# Redesigning a minibinder for a 2',5' RNA ligase family protein

The target, a 2',5' RNA ligase family protein from Clostridiaceae (possibly one domain of it): MMRYVIVCLLKGQVLDFHETIVNQVCKKFDVRRQRLPAHFTIKAPFETDNIKEIEKLTEEFCSKNVKTSIKIEGFGHFRDNVIFMDIHPSRDAFKVHDKYIDELKKLSWLEWKQNEGENKKFHCTIVSKRIREKFNDIWKYVLNYEANFETYFDNISILIWRNYRWETYREYKLS

The starting design, a 67-residue minibinder: NEMAEILAKAKEIMKKMTYDQLDEVYVKSEDKLNELLRTGSGSPDELEFLDGVKWIADDLMYPILPF

Folding the sequences together gives this model.
Amino acid sequence: MMRYVIVCLLKGQVLDFHETIVNQVCKKFDVRRQRLPAHFTIKAPFETDNIKEIEKLTEEFCSKNVKTSIKIEGFGHFRDNVIFMDIHPSRDAFKVHDKYIDELKKLSWLEWKQNEGENKKFHCTIVSKRIREKFNDIWKYVLNYEANFETYFDNISILIWRNYRWETYREYKLS
Amino acid sequence: NEMAEILAKAKEIMKKMTYDQLDEVYVKSEDKLNELLRTGSGSPDELEFLDGVKWIADDLMYPILPF
Repeated sequence: MMRYVIVCLLKGQVLDFHETIVNQVCKKFDVRRQRLPAHFTIKAPFETDNIKEIEKLTEEFCSKNVKTSIKIEGFGHFRDNVIFMDIHPSRDAFKVHDKYIDELKKLSWLEWKQNEGENKKFHCTIVSKRIREKFNDIWKYVLNYEANFETYFDNISILIWRNYRWETYREYKLS
Repeated sequence: NEMAEILAKAKEIMKKMTYDQLDEVYVKSEDKLNELLRTGSGSPDELEFLDGVKWIADDLMYPILPF
């Protein structure tokens, strides 16, 4: 039984920007660094012995679908608990994402939480643990940056929790 | 097994916690886990417990994500 998460990894200029702002926020406010690189989550963490079913499904899906555009613009927050870069998928990116969610839902053993899947808010987390007492100061600081990128939903990546860290298990390209 | 039963009991207790309480549990269990890993001083059972409690906290926080 291993723990996995399914994400789109954000790369290039978005990754560099995300690393910069996360480093500065964590240093300046002494708050928890997230252990994942820049990403948005497709399927929240789950435990399974059946990862091969997801590998086969994902490989086939990515062979039949192409990368789609997304825009990363501005910042947002969930109450005073999470600060993130806002993600605006194109109509096609939204369709490809939801189609993949439909494929995952065919797996009867996979559990789904209320705020994931087709009803989720797309976002790339900056900070999310024990920030409530410092939220207003962190939020004001983050707004000094400008998040504005055009990039792609170009991968579906499976990460594994192993050796007390997230490691890449498989990365599937949407070309 | 015995660890799975301990974590199941911990989960039942943690289901009653607020978001802020779960947030605190996550951070404290992760900090202790990292300390023990850094110093090489944790038993396998202690490391497994802390990692398990950390992930229970995280899993319970997901359904509460605000909009």

The site is rich in positive charge. The binder's second helix lies along target Arg32, Arg35, Lys129, Arg130 and Arg132. Its third helix meets target Arg3, Lys113, Trp161 and Tyr164, and its tail loop reaches target Phe78 and Asn115. All structures and outcomes here are computed predictions, not measurements. Each mutant is built on and compared with the current lead, initially the starting design.

1. Where L65E is made, the binder's predicted affinity climbs. In the tail, Leu65 rests against target Phe78 and Val82. Glu65 instead reaches target Lys129, forming a salt bridge and a hydrogen bond to its backbone, while binder Phe67 finds new contacts and the second helix gives some up. The gain may reflect the charge pairing or the resettled tail. This mutant becomes the current lead.

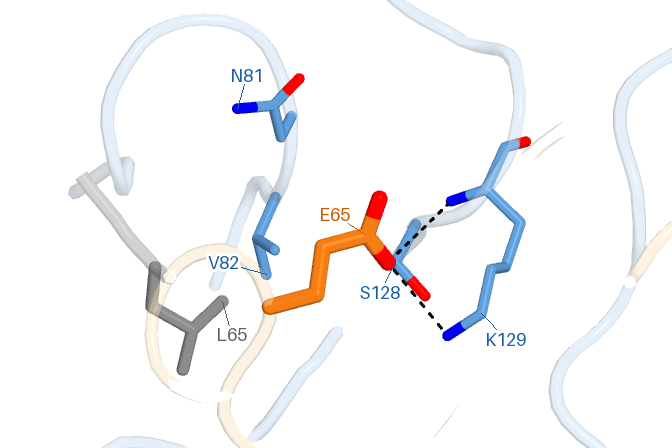
L65E, with the old binder laid onto the new pose: old side chain gray, new one orange, and target Asn81, Val82, Ser128 and Lys129 blue. The close-ups each come from a single predicted structure, whose polar contacts are dashed; a bond that most other predictions lack is treated as absent in the text.

2. With P63S, modelled binding improves. Near the end of the third helix, Pro63 only grazes target Gln114, whereas Ser63 makes a backbone hydrogen bond to target Asn115, as does binder Tyr62. Removing proline's rigid ring plausibly lets this backbone fit better, although binder Glu65 shifts from target Lys129 toward Phe78. The replacement is kept.

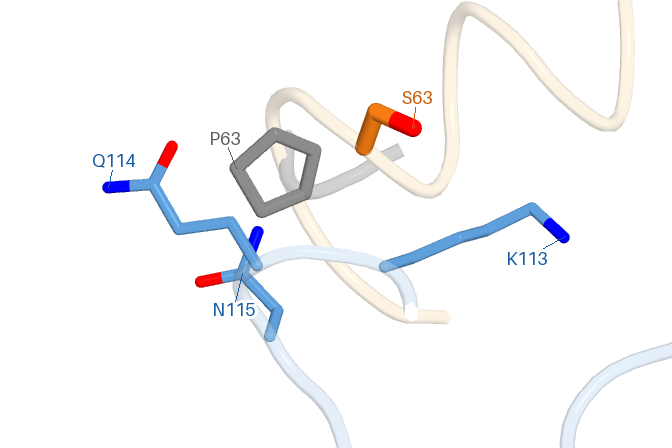
P63S beside target Lys113, Gln114 and Asn115.

3. Predicted affinity following Y19L+L37M turns out lower. On the second helix, Tyr19 lies against target Asn81, which the smaller leucine hardly reaches. Met37 touches target Tyr164 just as Leu37 does. Losing the ring is a reasonable suspect, but the two effects cannot be separated. The current lead stands.

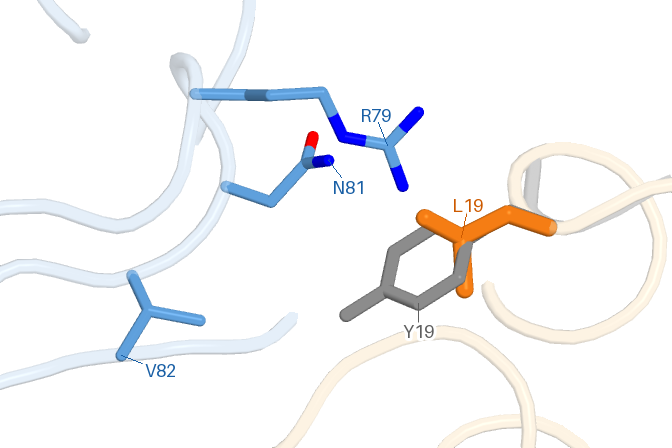
Y19L near target Arg79, Asn81 and Val82.

4. Binding to the target under V27D is predicted to be preserved. Val27, on the second helix, sits against target Arg32 and Arg130, and aspartate forms salt bridges with both. Those may only repay the cost of stripping water from the charges and adding an acid to an already acidic helix. Valine stays.

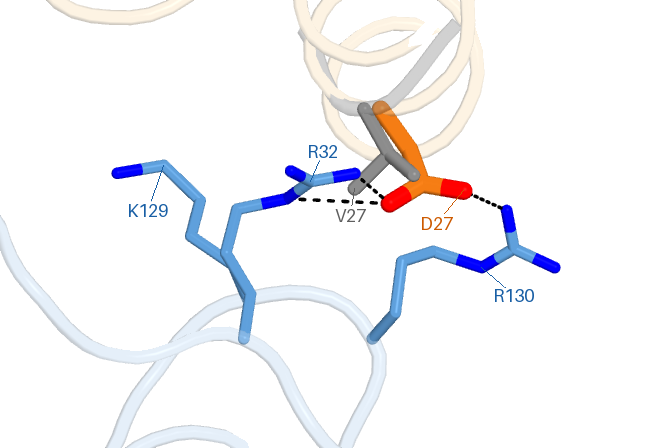
V27D with target Arg32, Lys129 and Arg130.

5. Where E30R is made, computed affinity falls sharply. Glu30, on the second helix, forms salt bridges with target Arg32 and Arg35. The mutant cannot be placed reliably on the target, so its contacts are unknown, but a positive side chain facing these arginines would probably be repelled. It is discarded.

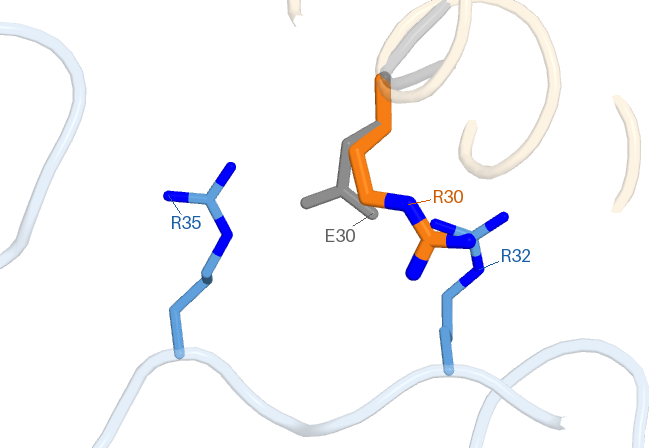
E30R laid onto the earlier design's pose, with target Arg32 and Arg35.

6. With D51R, modelled binding suffers badly. Asp51, on the third helix, hydrogen-bonds to target Trp161 and nestles against both that ring and Tyr164. Again, no trustworthy bound arrangement emerges. Arginine is much longer and cannot accept that hydrogen bond, so size, charge or both may be responsible. The current lead keeps Asp51.

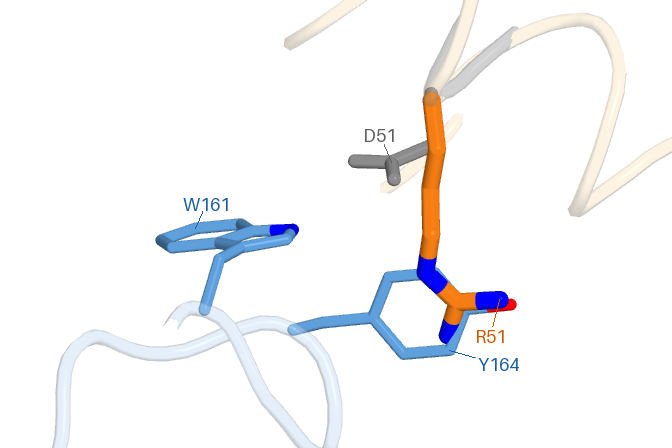
D51R laid onto the earlier design's pose, with target Trp161 and Tyr164.

7. Expected affinity following E65F turns out essentially unchanged. In the current lead, Glu65 touches target Phe78, pairs with Arg79 and hydrogen-bonds to Asn81. Phenylalanine lies against the same residues, and binder Pro66 gains contact with target His123. Packing seems able to substitute for the polar bonds, so this position need not be charged. Glu65 is retained.

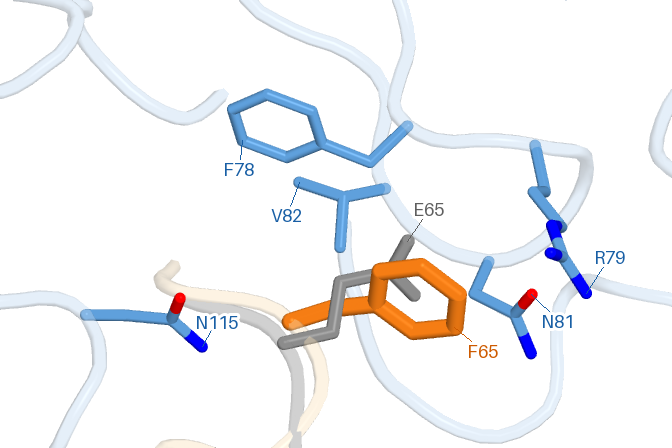
E65F among target Phe78, Arg79, Asn81, Val82 and Asn115.

8. Binding under E30M is predicted to be severely impaired. Methionine gives up the salt bridges to target Arg32 and Arg35 and merely brushes Arg32. Since a neutral side chain also fares badly, repulsion is unlikely to be the whole story of E30R: the acid's attraction itself appears to matter. Glu30 stays.

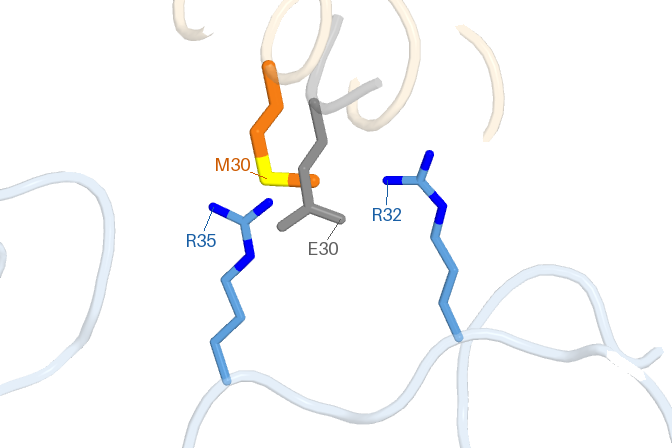
E30M facing target Arg32 and Arg35.

9. Where K54M+D58N is made, predicted affinity climbs. On the third helix, neither Lys54 nor Met54 makes much contact, while Asn58 trades the aspartate's salt bridge with target Lys129 for a hydrogen bond. Binder Trp55 moves from target Trp161 and Trp166 to Pro45 and Phe46. Lys54 sits near target Arg35 in the starting design, so removing its charge may ease repulsion, but neither replacement is tested alone. Both join the current lead.

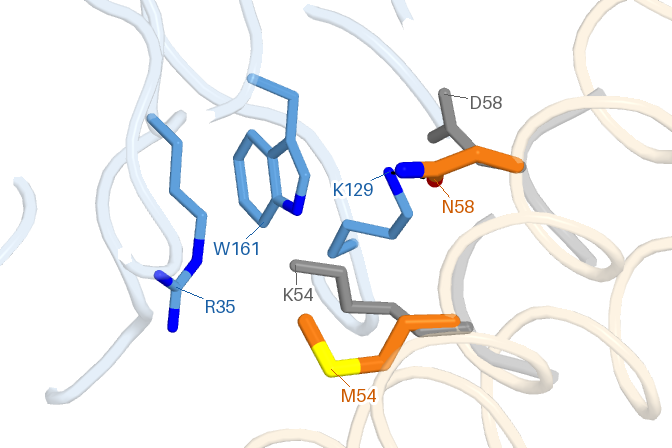
K54M+D58N with target Arg35, Lys129 and Trp161.

10. As for V27P, computed binding is largely unaffected. Proline keeps valine's contacts with target Arg32 and Arg130, while target Asn81 hydrogen-bonds to binder Tyr19 and Asp23 in place of Glu65. Proline often disrupts helices, yet this position seems to tolerate it. The replacement is not adopted.

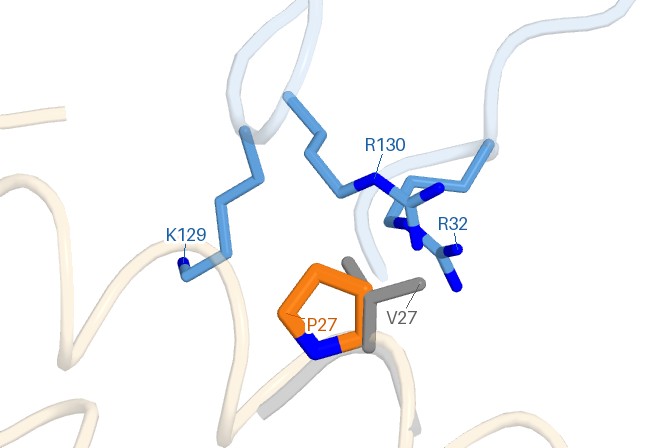
V27P beside target Arg32, Lys129 and Arg130.

11. Modelled affinity following L37F+L47A turns out lower. Leu37 leans on target Tyr164, but the bulkier phenylalanine finds no lasting partner. On the third helix, residue 47 only skims that tyrosine as either leucine or alanine. The cost could come from lost contact at 37 or from looser packing within the binder at 47. Neither is kept.

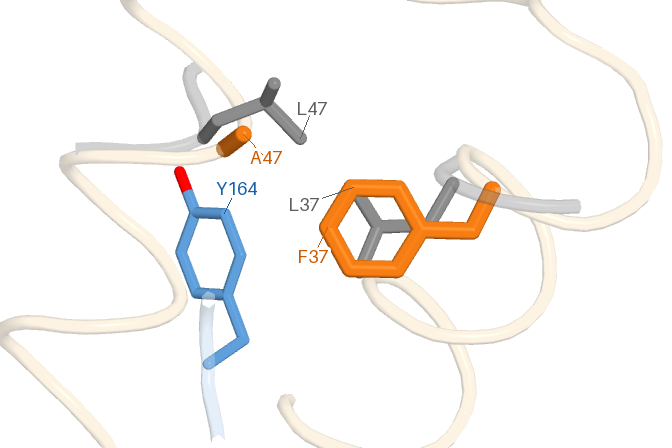
L37F+L47A around target Tyr164.

12. Binding under W55Q is expected to be preserved. Trp55, on the third helix, spreads across target Arg3, Pro45, Phe46 and Glu47. Glutamine keeps only Arg3 but hydrogen-bonds to it, and binder Asp59 takes over from Asp51 as that arginine's salt-bridge partner. These polar contacts may offset the missing ring. The current lead retains Trp55.

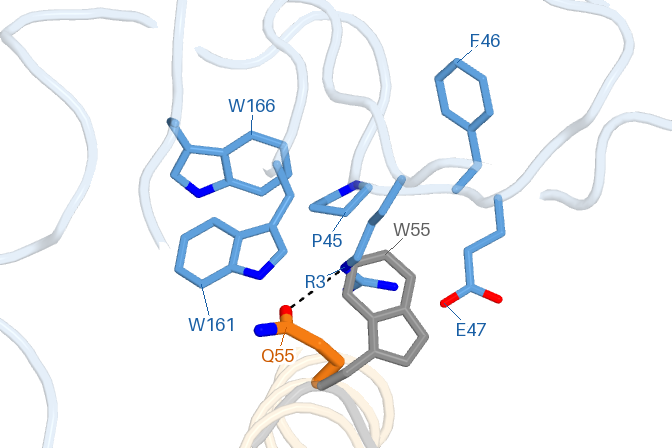
W55Q with target Arg3, Pro45, Phe46, Glu47, Trp161 and Trp166.

13. Where P66G is made, predicted affinity drops. The tail's Pro66 sits against target Phe78 and Asn115, whereas glycine makes only glancing contact with Gln114 and Asn115. Binder Glu65 also leaves target Phe78, though binder Phe67 moves onto it. Glycine probably costs both contact surface and the stiffness that holds the tail in shape. Proline remains.

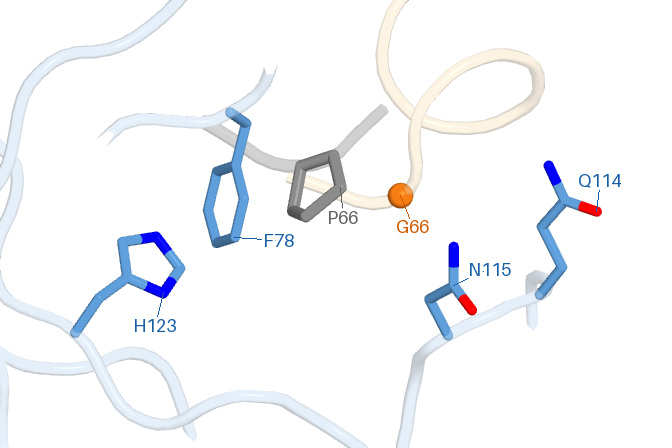
P66G near target Phe78, Gln114, Asn115 and His123.

14. With D20Q, modelled binding is about the same. Asp20, early in the second helix, forms a salt bridge with target Arg132. Glutamine still lies against that arginine and adds a hydrogen bond to target Asn81, suggesting that this charge is dispensable. The mutant is not carried forward.

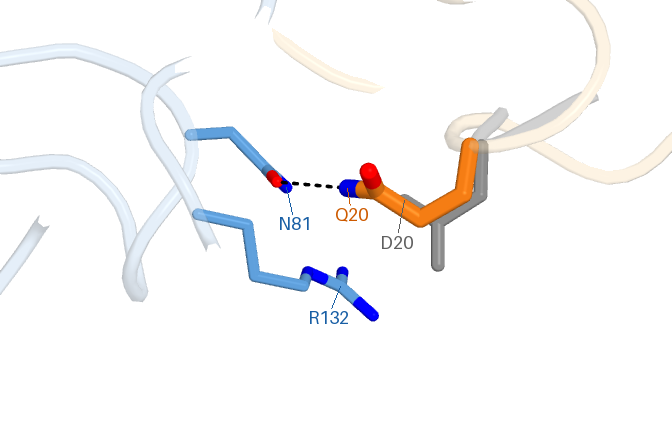
D20Q with target Asn81 and Arg132.

15. Computed affinity following L37I+I64Y turns out lower. Ile37 maintains the contact with target Tyr164. At the end of the third helix, Tyr64 makes a backbone hydrogen bond to target Asn115, which Ile64 scarcely meets. Binder Val27, Ser63 and Phe67 each lose some packing, but contacts at the replaced positions do not explain the decline. The pair is dropped.

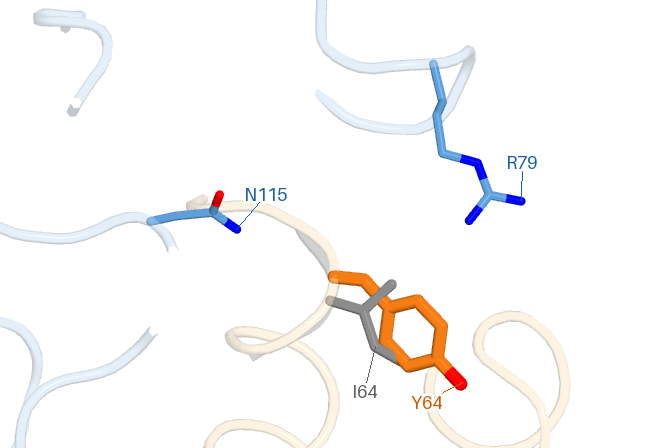
I64Y beside target Arg79 and Asn115.

16. Binding to the target under Y26F is predicted to be preserved. Either ring at this second-helix position rests on target Lys129, so the tyrosine's hydroxyl appears to add little. The current lead keeps Tyr26.

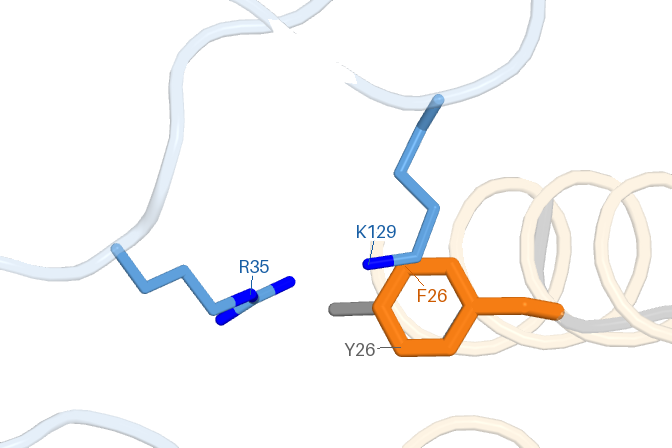
Y26F with target Arg35 and Lys129.

The best design overall carries K54M+D58N+P63S+L65E and is predicted to bind far better than the start, with a confidently modelled interface: NEMAEILAKAKEIMKKMTYDQLDEVYVKSEDKLNELLRTGSGSPDELEFLDGVMWIANDLMYSIEPF

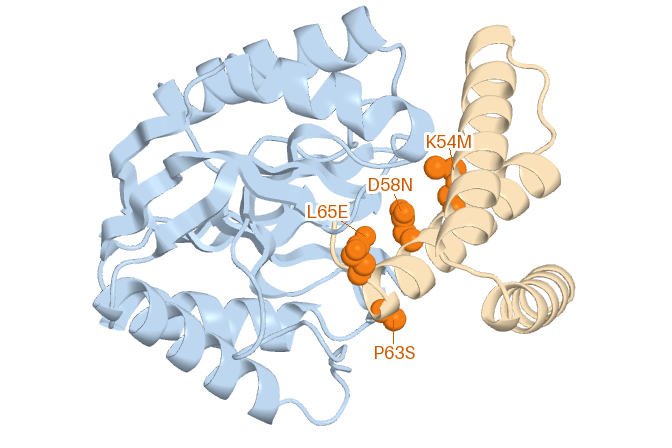
The whole final complex, with the target pale blue, the binder pale orange and side chains that differ from the start as orange spheres.

What does this target want from a binder? The predictions most clearly favor an acid at binder position 30, facing target Arg32 and Arg35, and aspartate over arginine at 51, beside target Trp161 and Arg3. Not every salt bridge counts equally: adding them at binder position 27 or removing one at 20 changes little.

Toward the binder's C-terminus, the predictions favor Met54 with Asn58 as a pair, serine over proline at 63, and proline over glycine at 66, against target Phe78 and Asn115. At 65, glutamate beats leucine, and phenylalanine later matches glutamate. Position 26 accepts either aromatic ring tried, and 55 accepts tryptophan or glutamine.

Keeping binder Leu37 against target Tyr164 is prudent, since every mutant that changes it is predicted to bind worse, though each carries another replacement too. Above all, the predictions advise against arginine at 30 or 51, losing the charge at 30, and glycine at 66.